Biochemist: What are the two sequences?

Structural biologist: The target is dihydrofolate reductase from Bacillota: MKRKVILYISQSLDGFISDNKGSVDWILGNNKEYIGDYGYNNFIKNIDTIILGANTYKQIKNELSPDKWVYEDLQSYVLTNEKIKDTINIKYVNINIKELINRLQQEKGKNIWICGGANLVNQCIKENLIDEYQITTVPVILGNGIRLFEENNKKIRLELKEIKEENGLIMGIYAKR

The starting design is a 63-residue minibinder: MAKKLSKREQLAILEQMYDRVEKALEKLRKSGNPDSSFIYMPFMRELSRLRRAIARLRRALRS

A model of the two together, with the target as the first chain:
Amino acid sequence: MKRKVILYISQSLDGFISDNKGSVDWILGNNKEYIGDYGYNNFIKNIDTIILGANTYKQIKNELSPDKWVYEDLQSYVLTNEKIKDTINIKYVNINIKELINRLQQEKGKNIWICGGANLVNQCIKENLIDEYQITTVPVILGNGIRLFEENNKKIRLELKEIKEENGLIMGIYAKR
Amino acid sequence: MAKKLSKREQLAILEQMYDRVEKALEKLRKSGNPDSSFIYMPFMRELSRLRRAIARLRRALRS
């Protein structure tokens, strides 16, 4: 069975994946005391590989979790021009995303998570590399920021496979036809 | 010879992970980094997963 390339991402109701200031206070459900995991456990157990851009990697590695790589149970690929020695669970690659995905999809395994940032996500969408769009819509109108789907992208027909609501978030899984 | 972890040991590990993720979320809230929104929800969802796992173990240890 072919490994799926999954975009797993949150957006505002009006389609923004980031504001202009990098704030995160908008990413909130109806009840801030809510303790469910929004289906994350089911998502992550089906993933063995995560792909990150260099800036997202650096934020996680240098700012958030410098002592321990947060995705140590996954095979991580970091797209970077920098020459960094691979570790057991992190490979640093300087190839385009289409080449990397083609290589990974020739191997057997679980699904592949496209994490971010915006440039990586936008390129994956433009090149139609995403097999499954797992989109969480947060109940907020941001009004500006970085769009999930830029203007002038090619039309991509999708099939809704699943929809759930949890704490005011709408979680949809859309497969590419 | 793998050592089997007791429920108390498992709980301690989960509590340490929870503390680490919670601190990372506080850093994300203050960061101002344009990429923060891409990783905030996964971290927040991981915190929620850990909270539920901790609650289950605490209940099991009380019975």

All structures and binding effects here are computed, not measured.

Biochemist: Where does the binder sit?

Structural biologist: Its second helix lies in a cleft lined by target Tyr8, Ile17, Tyr40 and Trp113. Its first helix and connecting loop run past the target's Thr56 to Leu64.

Biochemist: Take Pro34Leu/Phe38Tyr/Arg49Ile. Loop residue Pro34 grazes target Ser18 and Gly22; in the second helix, Phe38 sits against target Ile9, Ile17 and Gly116 to Ala118, and Arg49 against Asn41. Better, worse or the same?

Structural biologist: Predicted to be worse. Leu34 meets target Asn20, Tyr38 adds Val121, and Ile49 adds Asp37 and Tyr40. Burying a hydroxyl in a largely nonpolar pocket may be costly, but no substitution is isolated.

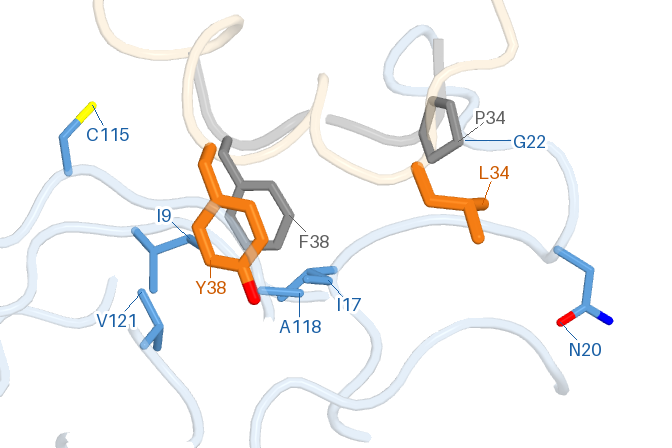
Phe38Tyr and Pro34Leu near target Ile9, Ile17, Asn20 and Val121, with old side chains gray, new ones orange and target residues blue. Throughout, dashed lines are the polar contacts of just the one model drawn; some don't hold up in repeat predictions, and the text doesn't count them.

Biochemist: In Asn33Lys/Met41Tyr/Arg45Ile, Asn33 starts against target Gln59 and Met41 against Ile27, while Arg45 hydrogen-bonds to Tyr8 and Thr136. Briefly, the effect on binding?

Structural biologist: The prediction is that it suffers. No reliable bound arrangement emerges, so contacts cannot explain why.

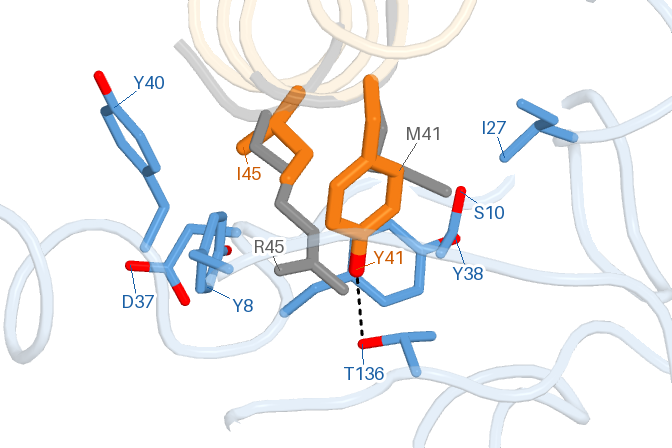
Arg45Ile and Met41Tyr with target Tyr8, Ile27 and Thr136.

Biochemist: Met17Arg changes a first-helix residue with no lasting target contact. The consequence?

Structural biologist: Improvement, as modelled. Arg17 forms salt bridges with target Glu72 and Asp73, and binder Arg20 now pairs with Glu72 too. A long, positive side chain apparently suits this acidic loop. This becomes the parent sequence, on which further substitutions are made.

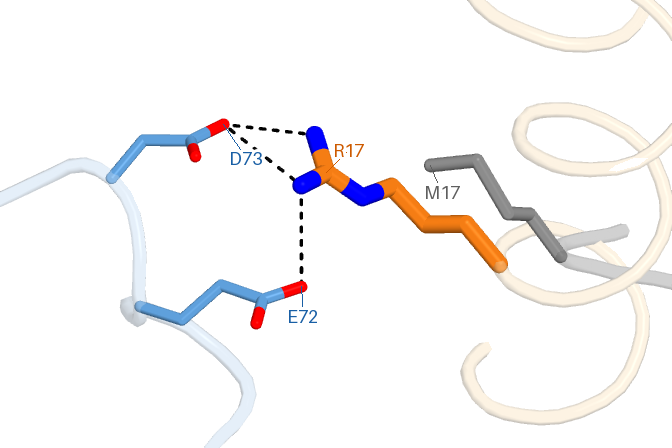
Met17Arg with target Glu72 and Asp73.

Biochemist: Ser48, in the second helix, touches target Asp37 and hydrogen-bonds to the Gly36 backbone. What does Ser48Asn do to engagement?

Structural biologist: Probably strengthens it, by prediction. Asn48 keeps that bond and also rests against target Ile35 and Gly36, so the larger amide seems to fit this loop more fully. It is carried forward.

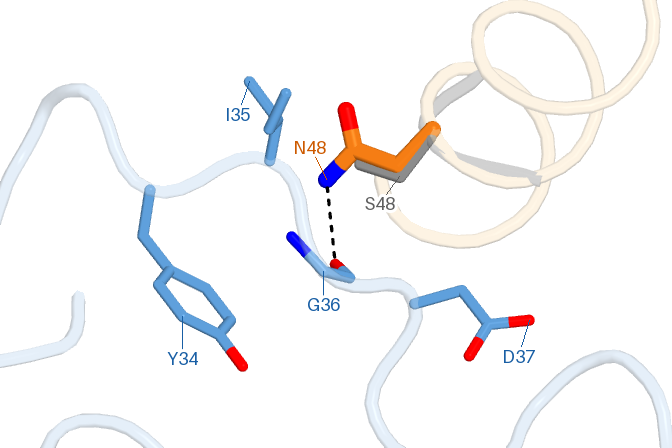
Ser48Asn beside target Tyr34 to Asp37.

Biochemist: Consider Asn33Phe/Ser37Asp/Phe43Tyr. Asn33 touches target Gln59, Ser37 bonds to the Ile17 backbone, and Phe43 lies against Val70 and Tyr71. How does the bound state respond?

Structural biologist: It is destabilised in the model. Phe33 adds target Glu63 and Leu64, and Tyr43 bonds to Ser65 but leaves Tyr71. The binder's Asp37 gains hydrogen bonds yet sits near target Asp19, where repulsion may contribute.

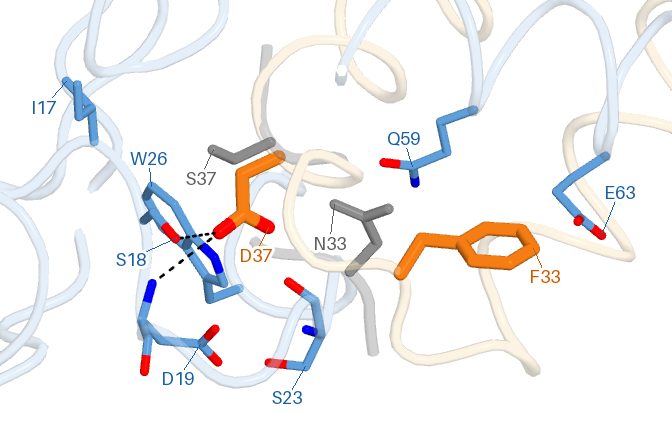
Ser37Asp and Asn33Phe with target Ser18, Asp19, Gln59 and Glu63.

Biochemist: For Leu28Tyr/Glu46Arg/Arg52Tyr, Leu28 touches target Leu64, Glu46 touches Tyr40, and Arg52 pairs with Asp37. Better, worse or the same as the parent sequence?

Structural biologist: Far worse, in the prediction, with no dependable placement on the target. Removing the salt bridge could matter, but the cause is unresolved.

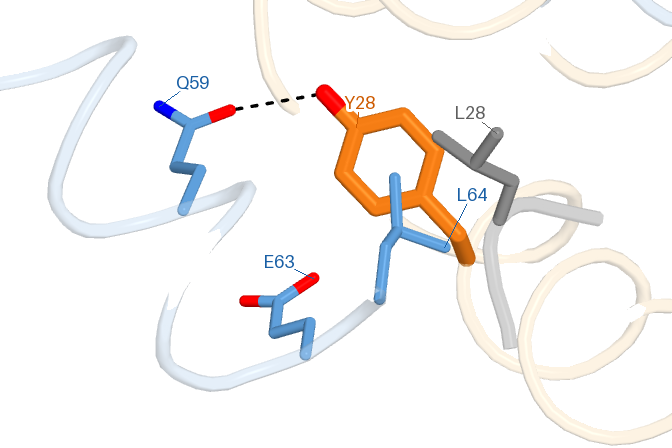
Leu28Tyr with target Gln59, Glu63 and Leu64.

Biochemist: Briefly, Glu46Met alone, at that contact with target Tyr40?

Structural biologist: It is expected to impair binding. Met46 adds target Val70, but binder Met41 shifts from Tyr8, Ile9 and Thr136 toward Ile27. That rearrangement may outweigh the local gain.

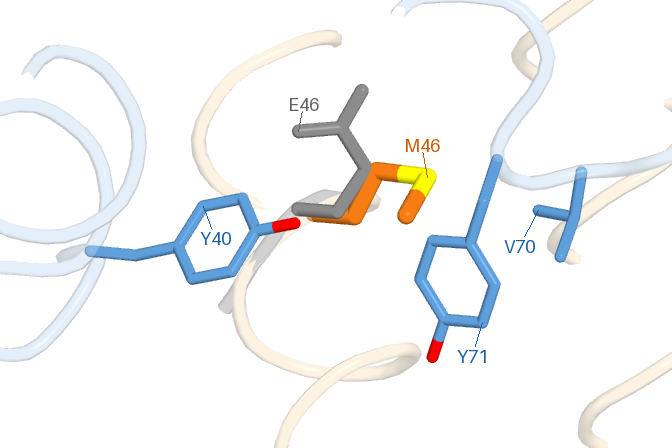
Glu46Met with target Tyr40, Val70 and Tyr71.

Biochemist: Now Asp35Glu/Ile39Leu/Arg49Ser. Loop residue Asp35 hydrogen-bonds to target Thr56, Ile39 touches Thr56, Gln59, Ile60 and Leu64, and Arg49 touches Asn41 and Ile44. Your verdict?

Structural biologist: Improvement, computationally. Glu35 still bonds to target Thr56 and reaches Asn55, Leu39 keeps just Thr56 and Ile60, and Ser49 bonds to Asp37. Binder Arg17 trades its salt bridges for a bond to target Val70's backbone. The new polar contacts may help, though credit cannot be divided. All three join the parent sequence.

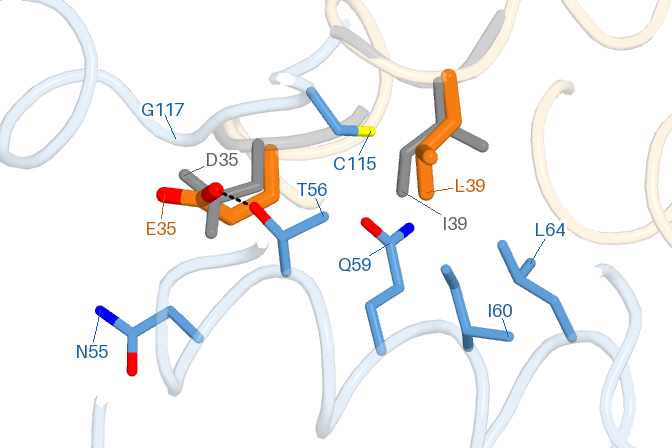
Ile39Leu and Asp35Glu with target Asn55, Thr56, Ile60 and Leu64.

Biochemist: Glu35Ala/Leu39Ser/Glu46Ala replaces residues touching target Asn55, Thr56, Ile60 and Tyr40. What do you predict for engagement?

Structural biologist: Probably much weaker engagement, and the model finds no convincing complex. Shortening all three side chains plausibly removes too much polar and hydrophobic support.

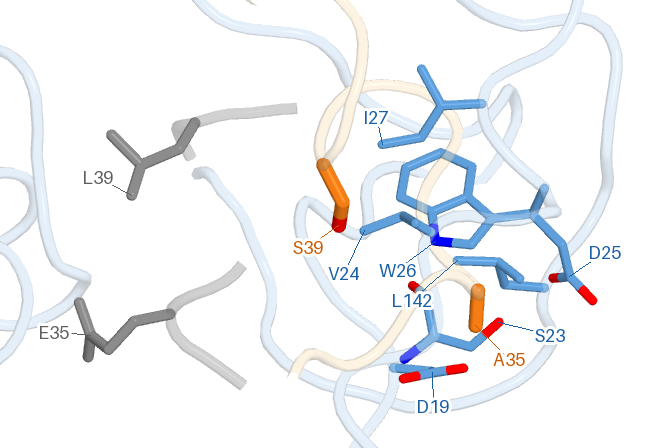
Glu35Ala and Leu39Ser, laid onto the earlier design's pose, with target Asp19, Val24, Trp26 and Ile27.

Biochemist: Arg45 bonds to target Tyr8 and Thr136 and lies against Asp37, Tyr38 and Tyr40. How does Arg45Phe affect the bound state?

Structural biologist: Its predicted stability is essentially unaltered. Phe45 loses the hydrogen bonds, keeps target Tyr38 and Tyr40 and gains Leu169, so nonpolar contact may compensate. Arg45 stays.

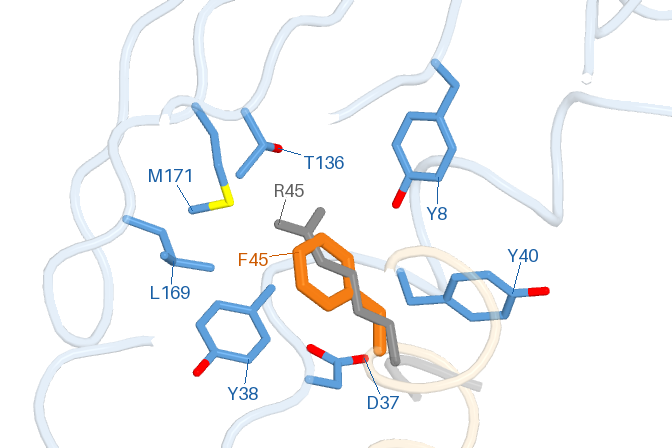
Arg45Phe with target Tyr8, Tyr38, Tyr40, Thr136 and Leu169.

Biochemist: In Ala24Arg/Leu28Tyr/Gly32Pro, first-helix Ala24 and Leu28 both touch target Leu64, while Gly32 skims Lys21 and Gly22. Better, worse or the same?

Structural biologist: Worse, as computed. Arg24 moves to target Ser65 and Val70, Tyr28 adds Val24 and a bond to the Gly22 backbone, and Pro32 remains peripheral. Binder Lys27 and Ser31 lose bonds to target Glu63 and Gln59, respectively, suggesting that added bulk displaces the helix.

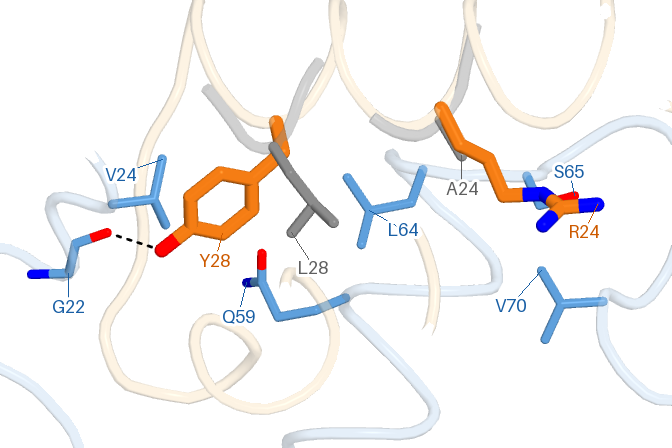
Leu28Tyr and Ala24Arg with target Gly22, Val24, Leu64, Ser65 and Val70.

Biochemist: Then Val21Leu/Ser37Phe/Met41Tyr. Val21 brushes target Val70, Ser37 bonds to the Ile17 backbone, and Met41 contacts Tyr8, Ile9, Ser10 and Thr136. In brief?

Structural biologist: Modelled binding is impaired. Leu21 adds nothing, Phe37 exchanges the bond for packing that includes target Trp26, and Tyr41 retains only Ser10. A rigid ring may fit the cleft floor less well than flexible methionine.

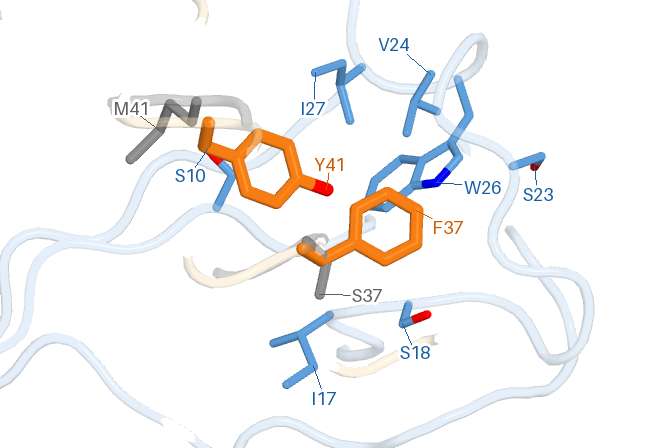
Ser37Phe and Met41Tyr with target Ser10, Ile17, Ser18 and Trp26.

Biochemist: Lys27 touches target Leu64 and bonds to the Glu63 backbone. A verdict on the consequence of Lys27Arg?

Structural biologist: Negligible, by prediction. Arg27 bonds to the target's Leu64 backbone instead, so either positive side chain seems to serve at the end of this target helix. Lys27 stays.

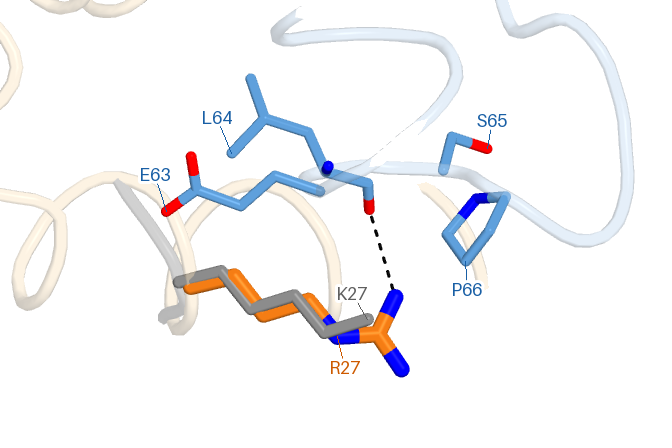
Lys27Arg beside target Glu63 to Pro66.

Biochemist: Leu28Tyr/Ser37Asn/Phe43Val alters the contacts with target Leu64, with Ile17 and Ser18, and with Val70 and Tyr71, respectively. Your prediction for engagement?

Structural biologist: Probably far weaker. Tyr28 adds target Gln59, and Asn37 bonds to the Ser10 and Ile17 backbones, but Val43 hardly reaches Leu64 or Tyr71. Losing the ring's packing is a plausible cause, though binder Lys27 and Ser31 also lose their bonds to target Glu63.

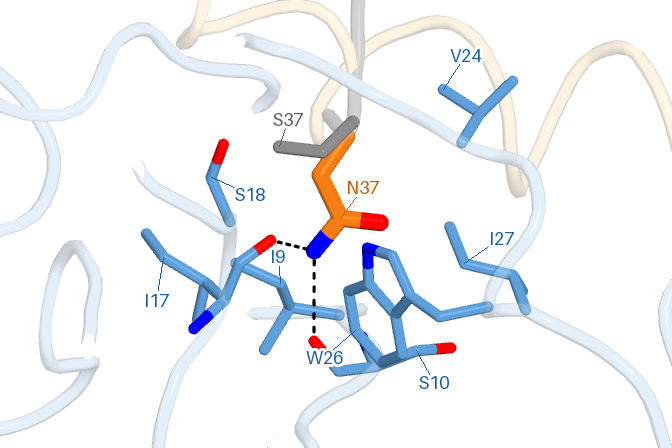
Ser37Asn with target Ser10, Ile17 and Ser18.

Biochemist: How would you characterise the bound state with Arg45His, at the residue bonding to target Tyr8 and Thr136?

Structural biologist: Destabilised, in the calculation. His45 keeps the bond to target Tyr8 but not Thr136, and binder Ser49 loses its bond to target Asp37. Histidine seemingly offers neither arginine's reach nor phenylalanine's compensating contact with target Leu169.

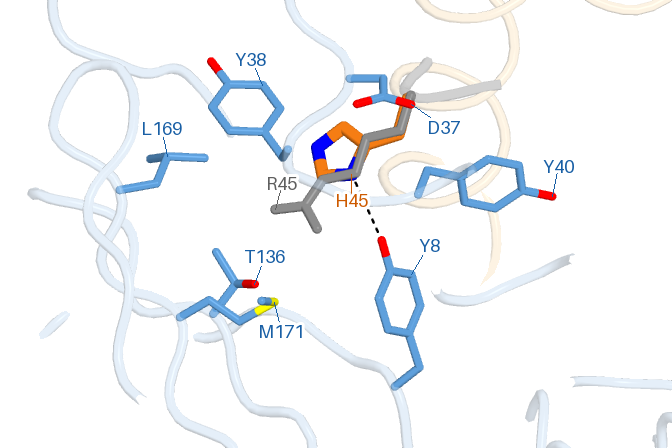
Arg45His with target Tyr8, Asp37, Thr136 and Leu169.

Biochemist: For Ser37Ala/Pro42Thr/Glu46Met, Ser37 bonds to target Ile17's backbone, Pro42 touches Tyr8 and Trp113, and Glu46 touches Tyr40. Better, worse or the same?

Structural biologist: Predicted to be better, and all three are kept. Ala37 rests on target Gly22, Thr42 retains Trp113, and Met46 spans Tyr40, Val70 and Tyr71. Binder Arg17 regains its salt bridges. Glu46Met alone was unfavorable in an earlier parent sequence, so context may matter; replacing proline could relax the helix.

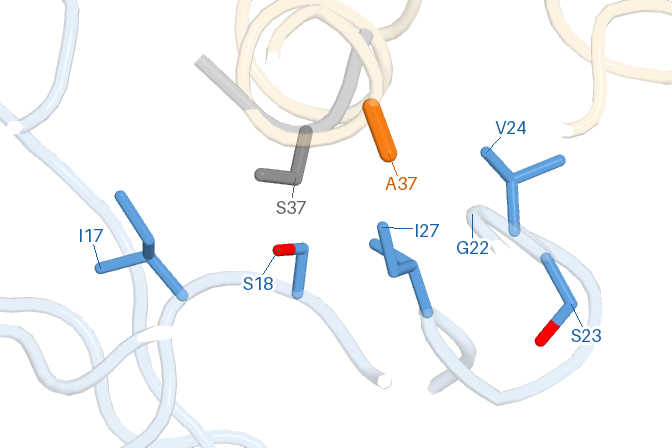
Ser37Ala with target Ile17, Ser18 and Gly22.

Biochemist: Briefly, Arg45Phe in this parent sequence, where Arg45 still bonds to target Tyr8 and Thr136?

Structural biologist: No appreciable effect is predicted. Phe45 again lies against target Tyr38, Tyr40 and Leu169, apparently an even exchange. Arg45 remains.

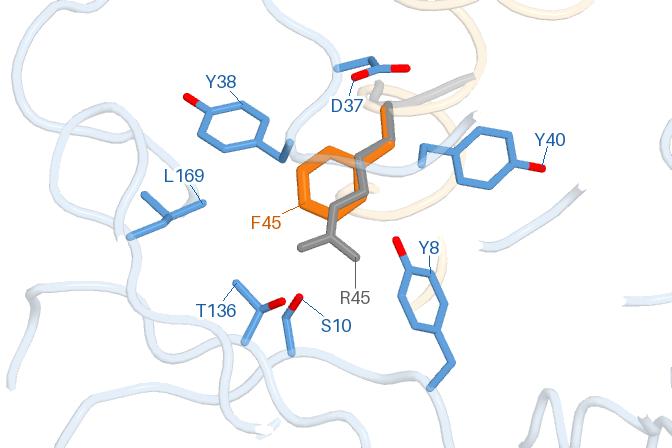
Arg45Phe with target Tyr8, Tyr38, Tyr40 and Leu169.

Biochemist: Which design is best overall?

Structural biologist: The one carrying Met17Arg/Asp35Glu/Ser37Ala/Ile39Leu/Pro42Thr/Glu46Met/Ser48Asn/Arg49Ser: MAKKLSKREQLAILEQRYDRVEKALEKLRKSGNPESAFLYMTFMRMLNSLRRAIARLRRALRS

It is predicted to bind far better than the start, with a confidently modelled interface.

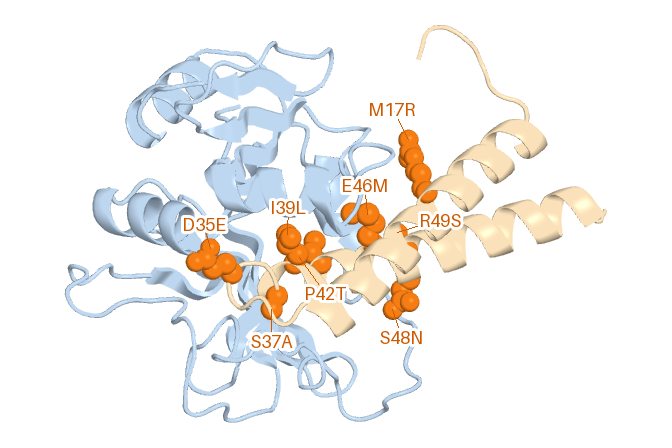
The final complex, with the target pale blue, the binder pale orange and side chains that differ from the start as orange spheres.

Biochemist: What does this target want from a binder?

Structural biologist: The predictions favor a largely hydrophobic second helix: Phe38 against target Ile17 and Gly116, Leu39 against Ile60, flexible Met41 on the cleft floor, and Phe43 against Val70 and Tyr71. Binder position 45 takes arginine or phenylalanine, but histidine does less well.

At the edges, the clearest predicted gains come from arginine at 17, facing target Glu72 and Asp73, and asparagine at 48, against the Gly36 backbone. Lysine or arginine serves at 27. Glu35, Ala37, Thr42, Met46 and Ser49, like Leu39, are supported only in combination.

The predictions argue against tyrosine at binder positions 28 or 41, larger or acidic residues at 37, and shrinking 39 or 43, although each of these warnings rests on variants with several substitutions.